The starting design is a 64-residue, three-helix minibinder that lays its second and third helices against the strands and loops of a DUF995 domain-containing protein from Paracoccaceae.

Target: MRRSDLAMLLAAIMLLPAASQPGTVDRLAQARDIPVEEWRDMAMGRTLTYRFNGELWAYEHYFPGTNAVVLQLYDGTCMQGTWDYHAPLYCFHWEGQTPSCFRHTRLGSEILIIETLEGQDTTMTQEMTGVGDQPVSCGPPITS

Starting binder: QEFLIFLINNLFSNGMERARGRFFLEMLLRRLERREEGGDEEEEEEDEEILQMLMSMMERMARQ

Backbone model:
Amino acid sequence: MRRSDLAMLLAAIMLLPAASQPGTVDRLAQARDIPVEEWRDMAMGRTLTYRFNGELWAYEHYFPGTNAVVLQLYDGTCMQGTWDYHAPLYCFHWEGQTPSCFRHTRLGSEILIIETLEGQDTTMTQEMTGVGDQPVSCGPPITS
Amino acid sequence: QEFLIFLINNLFSNGMERARGRFFLEMLLRRLERREEGGDEEEEEEDEEILQMLMSMMERMARQ
């Protein structure tokens, strides 16, 4: 897509009427925070799958006995980091980047990951859609 | 689409944010191409959410 096509698209969308309301905000108000112990029980030693709007975003592997994680993005890019928890926020510290903090929540049968900025929910929401036992394909494999 | 990728690479200061910007841009472009076949209200809301996510990311980077 050329520059002019994209610039016109962005400008047109900014002119959308204010009557267009996001239904996601109302739904997210009912999401319940997942306690850190529950998250650890689910995630430790496992690989979690994250999606935005149904599209695969990333796999994240949690290393047992530590707060170390590795993230493999949809394009194959890998990042290593650690996480900590300061209720109700799960914060991830990726090398060379500012921390990313989220609320990990349940809404019905869904697990929703709500990005926060300065402690406030944003509209940036992923879904955790799966848990598996295989490690991600990042760097040297863990030999058995 | 080259201009947008260039813009994302120059606006976002870290690799994850650049990858996320590309991810949402590519997702939005695929959905807009698909909507040429006809869209409904629910699909329009999803596209708006994706656009809002991309715009929010760009706005955050501009405040750095």

On helix 2, Met16, Phe23 and Phe24 cover a largely hydrophobic surface that includes target Phe52, Trp57 and Met79. On helix 3, Met53 and Met57 meet target Met124. Binder Arg20 and Arg60 pair with target Glu115, and binder Arg30 with target Glu55. All structures and outcomes here are computed predictions, not lab measurements.

R22A, F23Y and L51A, applied together, yield a looser predicted binder. Binder Phe23 had nestled among target Phe52, Glu55, Leu56, Trp57 and Tyr74, where an added hydroxyl may fit poorly. But binder Arg22, which grazed target Tyr74 and Asp75, also goes, and the variant cannot be placed reliably, so the cause stays open.

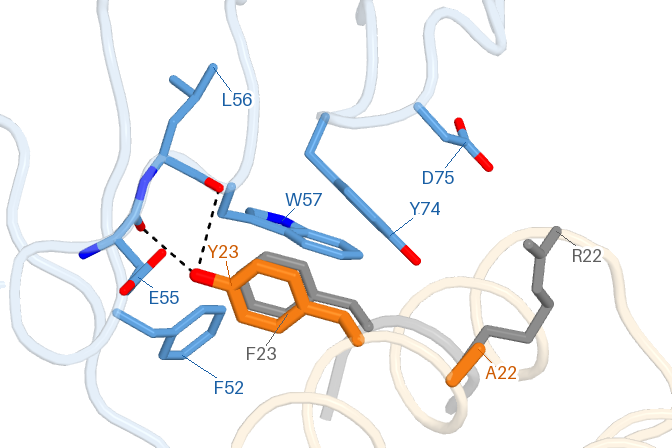
F23Y and R22A near target Phe52, Trp57, Tyr74 and Asp75, with old side chains gray, new ones orange and target residues blue. Here and below, any dashes link polar atoms that lie close in one sampled model; the description keeps to bonds found in a majority of the models.

With R20Q, L51E and M55I, predicted affinity is neither gained nor lost. Binder Gln20 keeps target Trp57 but gives up Phe52 and the Glu115 salt bridge. Relief of the repulsion between binder Glu17 and target Glu115 may help compensate. The other swaps make no lasting contact.

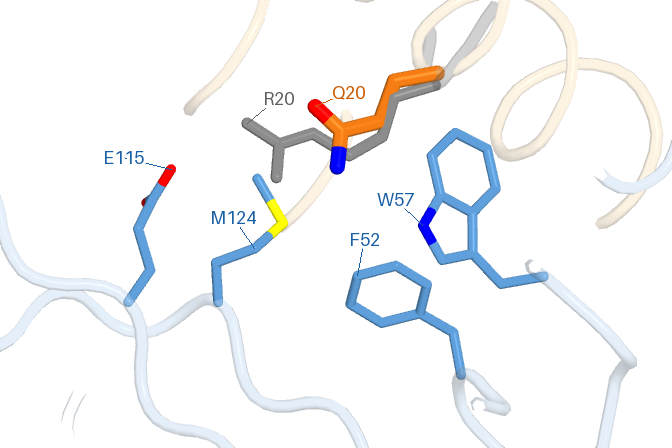
R20Q beside target Phe52, Trp57 and Glu115.

Carrying Q1N and F3E, the binder is expected to bind like the starting design. The pose moves, but neither N-terminal position engages the target before or after, and neither swap is kept.

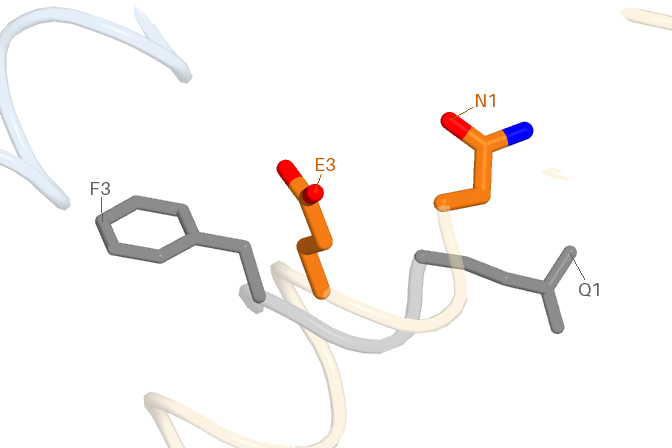
Q1N and F3E, with the old binder overlaid on the new pose and no target residue close enough to draw.

Following A19I and E46D, the complex shows improved modelled binding, and both swaps carry forward. Binder Ala19 hardly reached the target, whereas Ile19 rests against target Trp57, Leu73, Tyr74 and Thr77. Filling that space with a branched hydrocarbon is the likely gain, since binder position 46 only brushes target Asn53 either way.

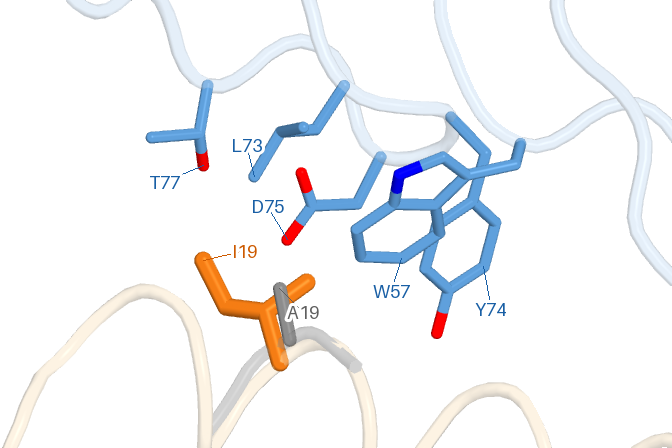
A19I among target Trp57, Leu73, Tyr74 and Thr77.

With F24W and L32N, predicted binding suffers. Binder Phe24 spanned target Phe52 and Met124, while tryptophan keeps only Phe52. The pose changes and binder Met53 loses target Phe52, suggesting that the larger ring displaces helix 3. Binder position 32 stays off the interface.

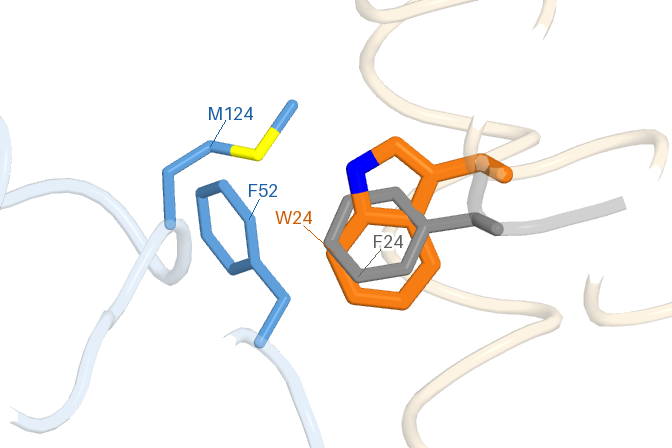
F24W beside target Phe52 and Met124.

Judged against the best design so far, the G15K variant's predicted hold is firmer, and the swap stays. The lysine only skims target Thr77 and Gln97, but binder Asn14 gains a hydrogen bond to that glutamine, and binder Arg31 one to the backbone of target Asn53. Replacing a flexible glycine may steady the start of helix 2.

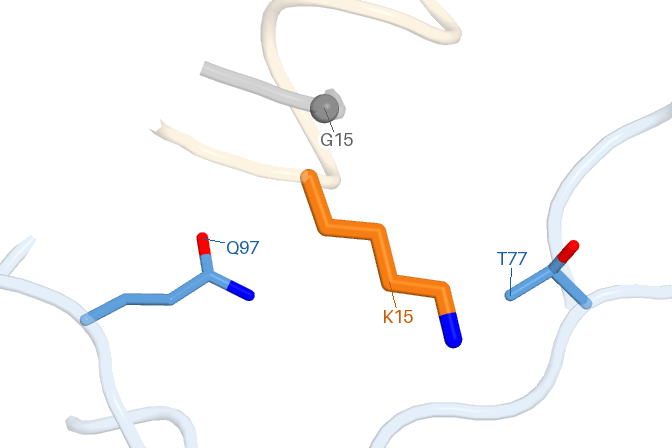
G15K near target Thr77 and Gln97.

R31P and M53I yield a far looser predicted binder, with no dependable placement. Binder Arg31 had bonded to target Asn53 and Glu55, and binder Met53 lay against target Phe52 and Met124. Proline cannot make those polar bonds and tends to break helices, while isoleucine lacks methionine's reach. Either could be responsible.

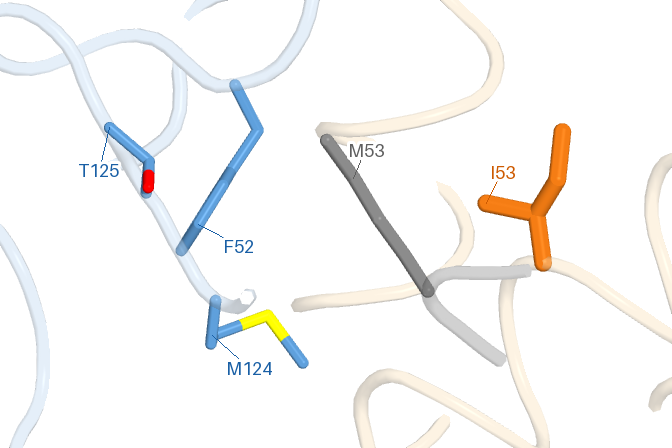
M53I laid onto the earlier pose, near target Phe52, Met124 and Thr125.

As a result of N14E and R20Q, much predicted affinity is lost, and the pose becomes uncertain. R20Q was tolerated earlier, which casts suspicion on replacing binder Asn14, the hydrogen-bond partner of target Gln97, with an acid. The background and accompanying swaps differ, though, so that remains an inference.

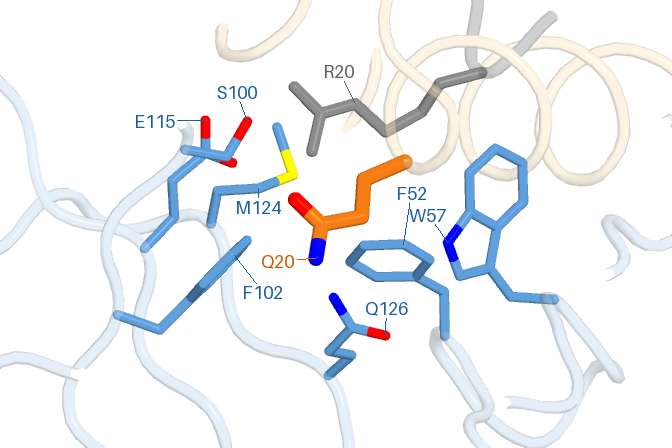
R20Q laid onto the earlier pose, near target Phe52, Trp57 and Glu115.

Carrying I19N, I50N and R60S, the binder is predicted to bind far worse and finds no convincing position. Polar side chains replace binder Ile19, in the patch around target Trp57, and binder Ile50, against target Asn53. Serine also cannot reproduce binder Arg60's salt bridge to target Glu115. These losses cannot be separated.

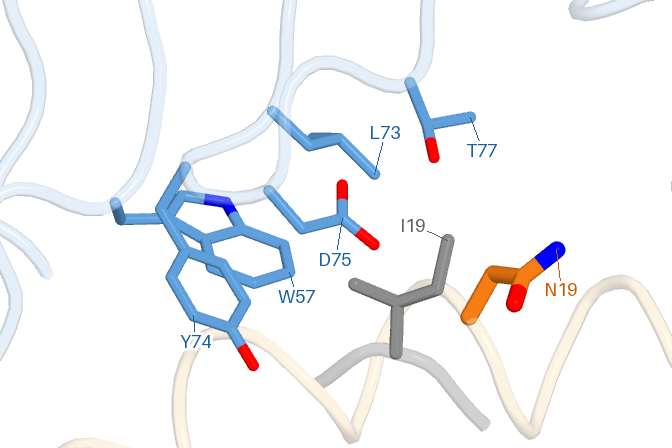
I19N laid onto the earlier pose, near target Trp57, Leu73 and Tyr74.

Following F24R and R60A, the complex shows impaired computed binding. Binder Arg24 retains target Met124 but not Phe52, which also loses binder Arg20 and Met53 as the pose moves. Charge probably suits this greasy spot poorly, although the missing bridge from binder position 60 to target Glu115 could matter as much.

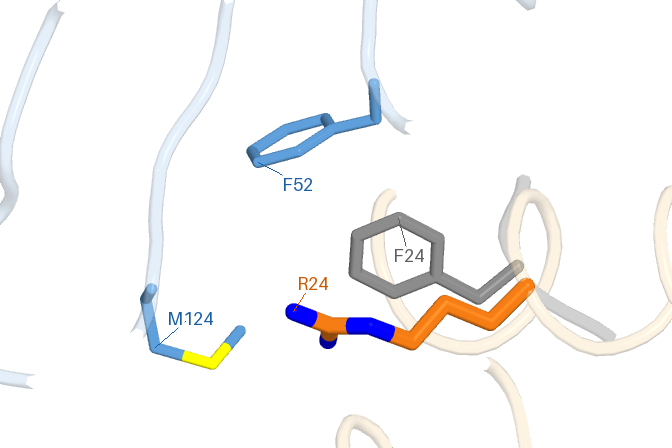
F24R beside target Phe52 and Met124.

With D47I, L51E and S56F, predicted binding improves, and all three are kept. Binder Ser56 scarcely met the target, but in the adjusted pose Phe56 leans on target Thr122 and Met124. Covering that loop with a ring is the plausible benefit, since binder position 47 makes no steady contact and position 51 loses its contact with target Ile13.

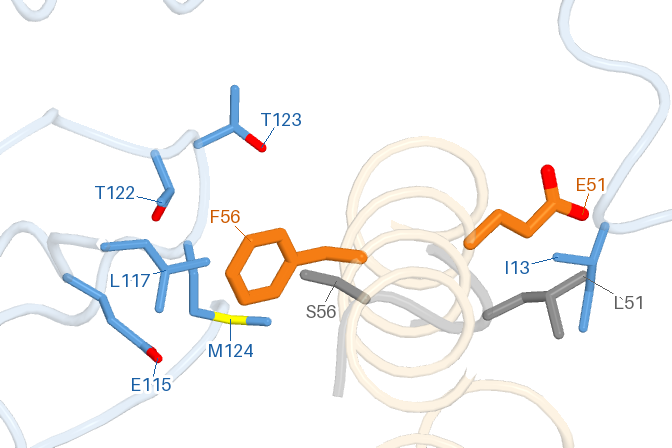
S56F and L51E with target Ile13, Thr122 and Met124.

Against the best design so far, the M58L variant's modelled hold is neither firmer nor looser. The leucine settles against target Leu9 and Leu10, where methionine only grazed Leu10. Extra contact outside the main site apparently adds little, and the swap is dropped.

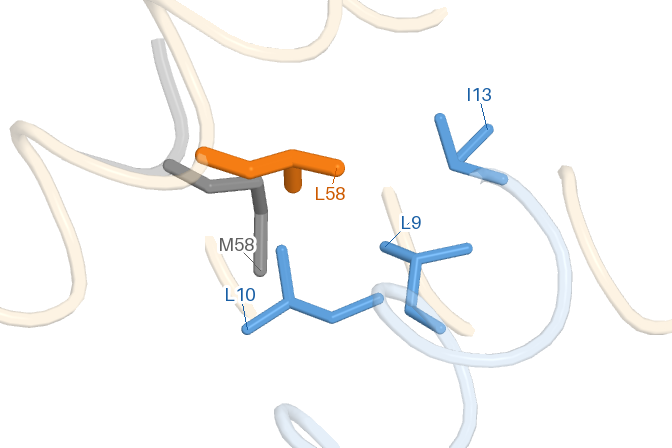
M58L near target Leu9, Leu10 and Ile13.

L11I, R20M and F24L yield a tighter predicted binder and carry forward. Binder Met20 forfeits the bridge to target Glu115 but touches Met124 as well as Phe52 and Trp57, so a flexible nonpolar chain may suit this site better. The smaller binder Leu24 nearly withdraws, binder Met57 regains target Met124, and binder Phe23 loses its backbone hydrogen bond with target Tyr74. Binder Ile11 is off the interface, but no swap is tested alone.

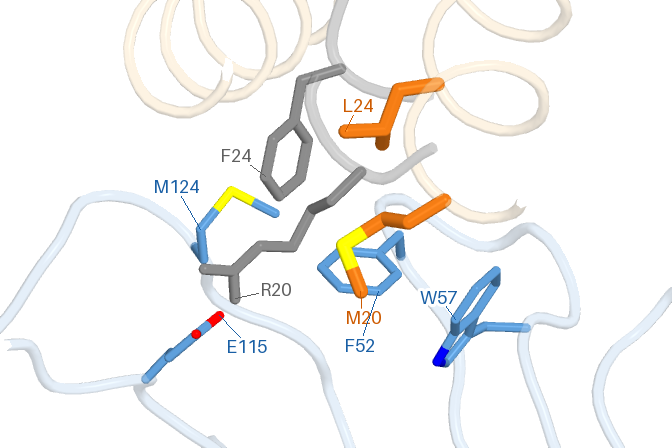
R20M and F24L with target Phe52, Trp57, Glu115 and Met124.

As a result of E49V and F56S, predicted affinity is lost. Valine cannot make binder Glu49's hydrogen bond to target Asn53, and serine only skirts the loop surface where binder Phe56 covered target Leu117, Thr122 and Met124. This supports the ring's value without isolating it.

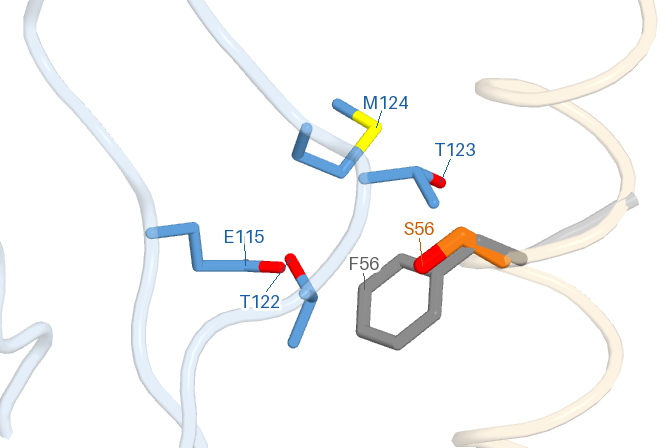
F56S near target Thr122, Thr123 and Met124, with the old binder overlaid on the new pose.

Carrying M55Y and R60L, the binder is expected to bind far worse. Binder Tyr55 picks up target Thr123, but binder Leu60 abandons target Glu115 and Leu117. In the altered pose, binder Met53 also leaves target Phe52 and Met124. The lost salt bridge, the new ring or both may pull helix 3 out of place.

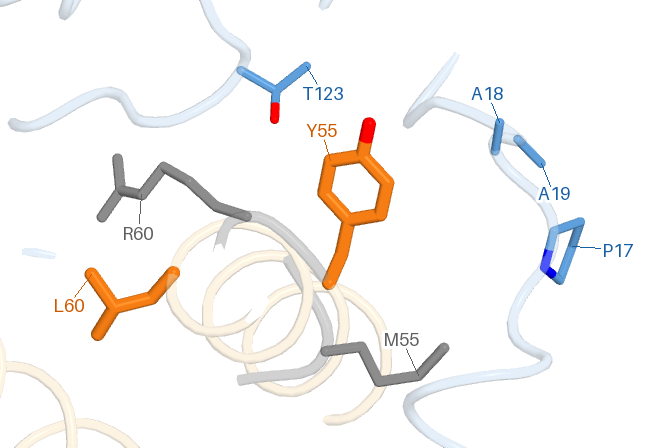
M55Y and R60L with target Pro17, Ala18, Ala19 and Thr123, the old binder overlaid on the new pose.

Following M16L, D46T and M53Q, modelled binding is impaired and the binder shifts. Its Leu16 trades target Trp94 for Trp57, Leu73 and a backbone hydrogen bond with Gln97. Its Thr46 touches target Asn53 without the aspartate's hydrogen bond, and its more polar Gln53 lets go of target Phe52. The gains seemingly fail to cover the losses.

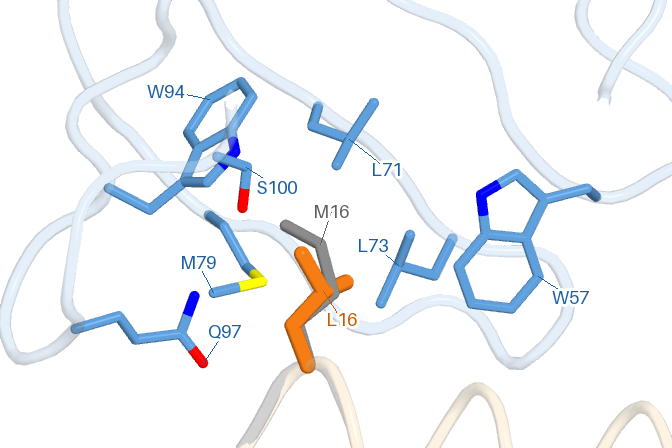
M16L among target Trp57, Leu73, Met79 and Trp94, with the old binder overlaid on the new pose.

With E51D, F56Y and M58S, predicted binding suffers badly. Binder Tyr56 keeps target Met124 but exchanges Leu117 and Thr122 for Thr123, and binder Arg31 and Glu49 lose their hydrogen bonds to target Asn53. Accommodating the hydroxyl may drive this repositioning. Binder Asp51 makes no steady contact and Ser58 very little, but both could weaken helix 3.

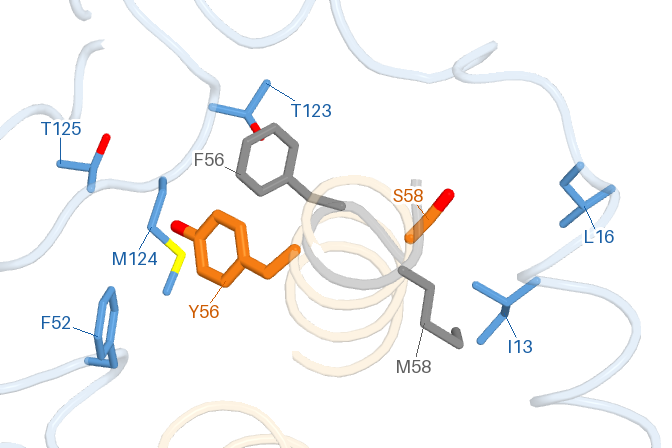
F56Y and M58S with target Ile13, Leu16, Thr123 and Met124, the old binder overlaid on the new pose.

The best design overall carries L11I, G15K, A19I, R20M, F24L, E46D, D47I, L51E and S56F. It is predicted to bind far better than the start, with a confidently modelled interface.

Final binder: QEFLIFLINNIFSNKMERIMGRFLLEMLLRRLERREEGGDEEEEEDIEEIEQMLMFMMERMARQ

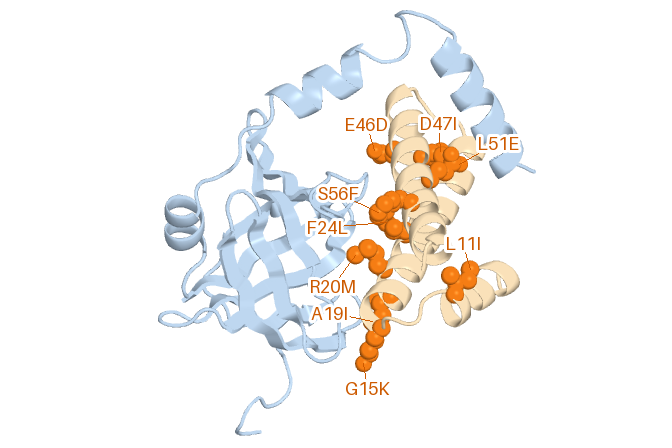
The final complex, with the target pale blue, the binder pale orange and side chains that differ from the start as orange spheres.

For this target, the predictions favor a nonpolar center over its Phe52, Trp57 and Met124. Helix 2 supplies branched Ile19, aromatic Phe23 and flexible Met16, Met20 and Met27, with lysine preferred over glycine at position 15. Helix 3 adds Met53, Phe56 and Met57. Around that center, they favor polar partners: binder Asn14 for target Gln97, binder Arg22 for target Tyr74 and Asp75, binder Arg30 and Arg31 for target Glu55, binder Asp46 and Glu49 for target Asn53, and binder Arg60 for target Glu115.

The cautions come from combined swaps, so they are less certain individually. Every variant that removes binder Arg60 is predicted to bind worse. On the binder, the predictions also disfavor polar replacements at 19, 53 and 56, tyrosine at 23, tryptophan or arginine at 24, an acid at 14 and proline at 31.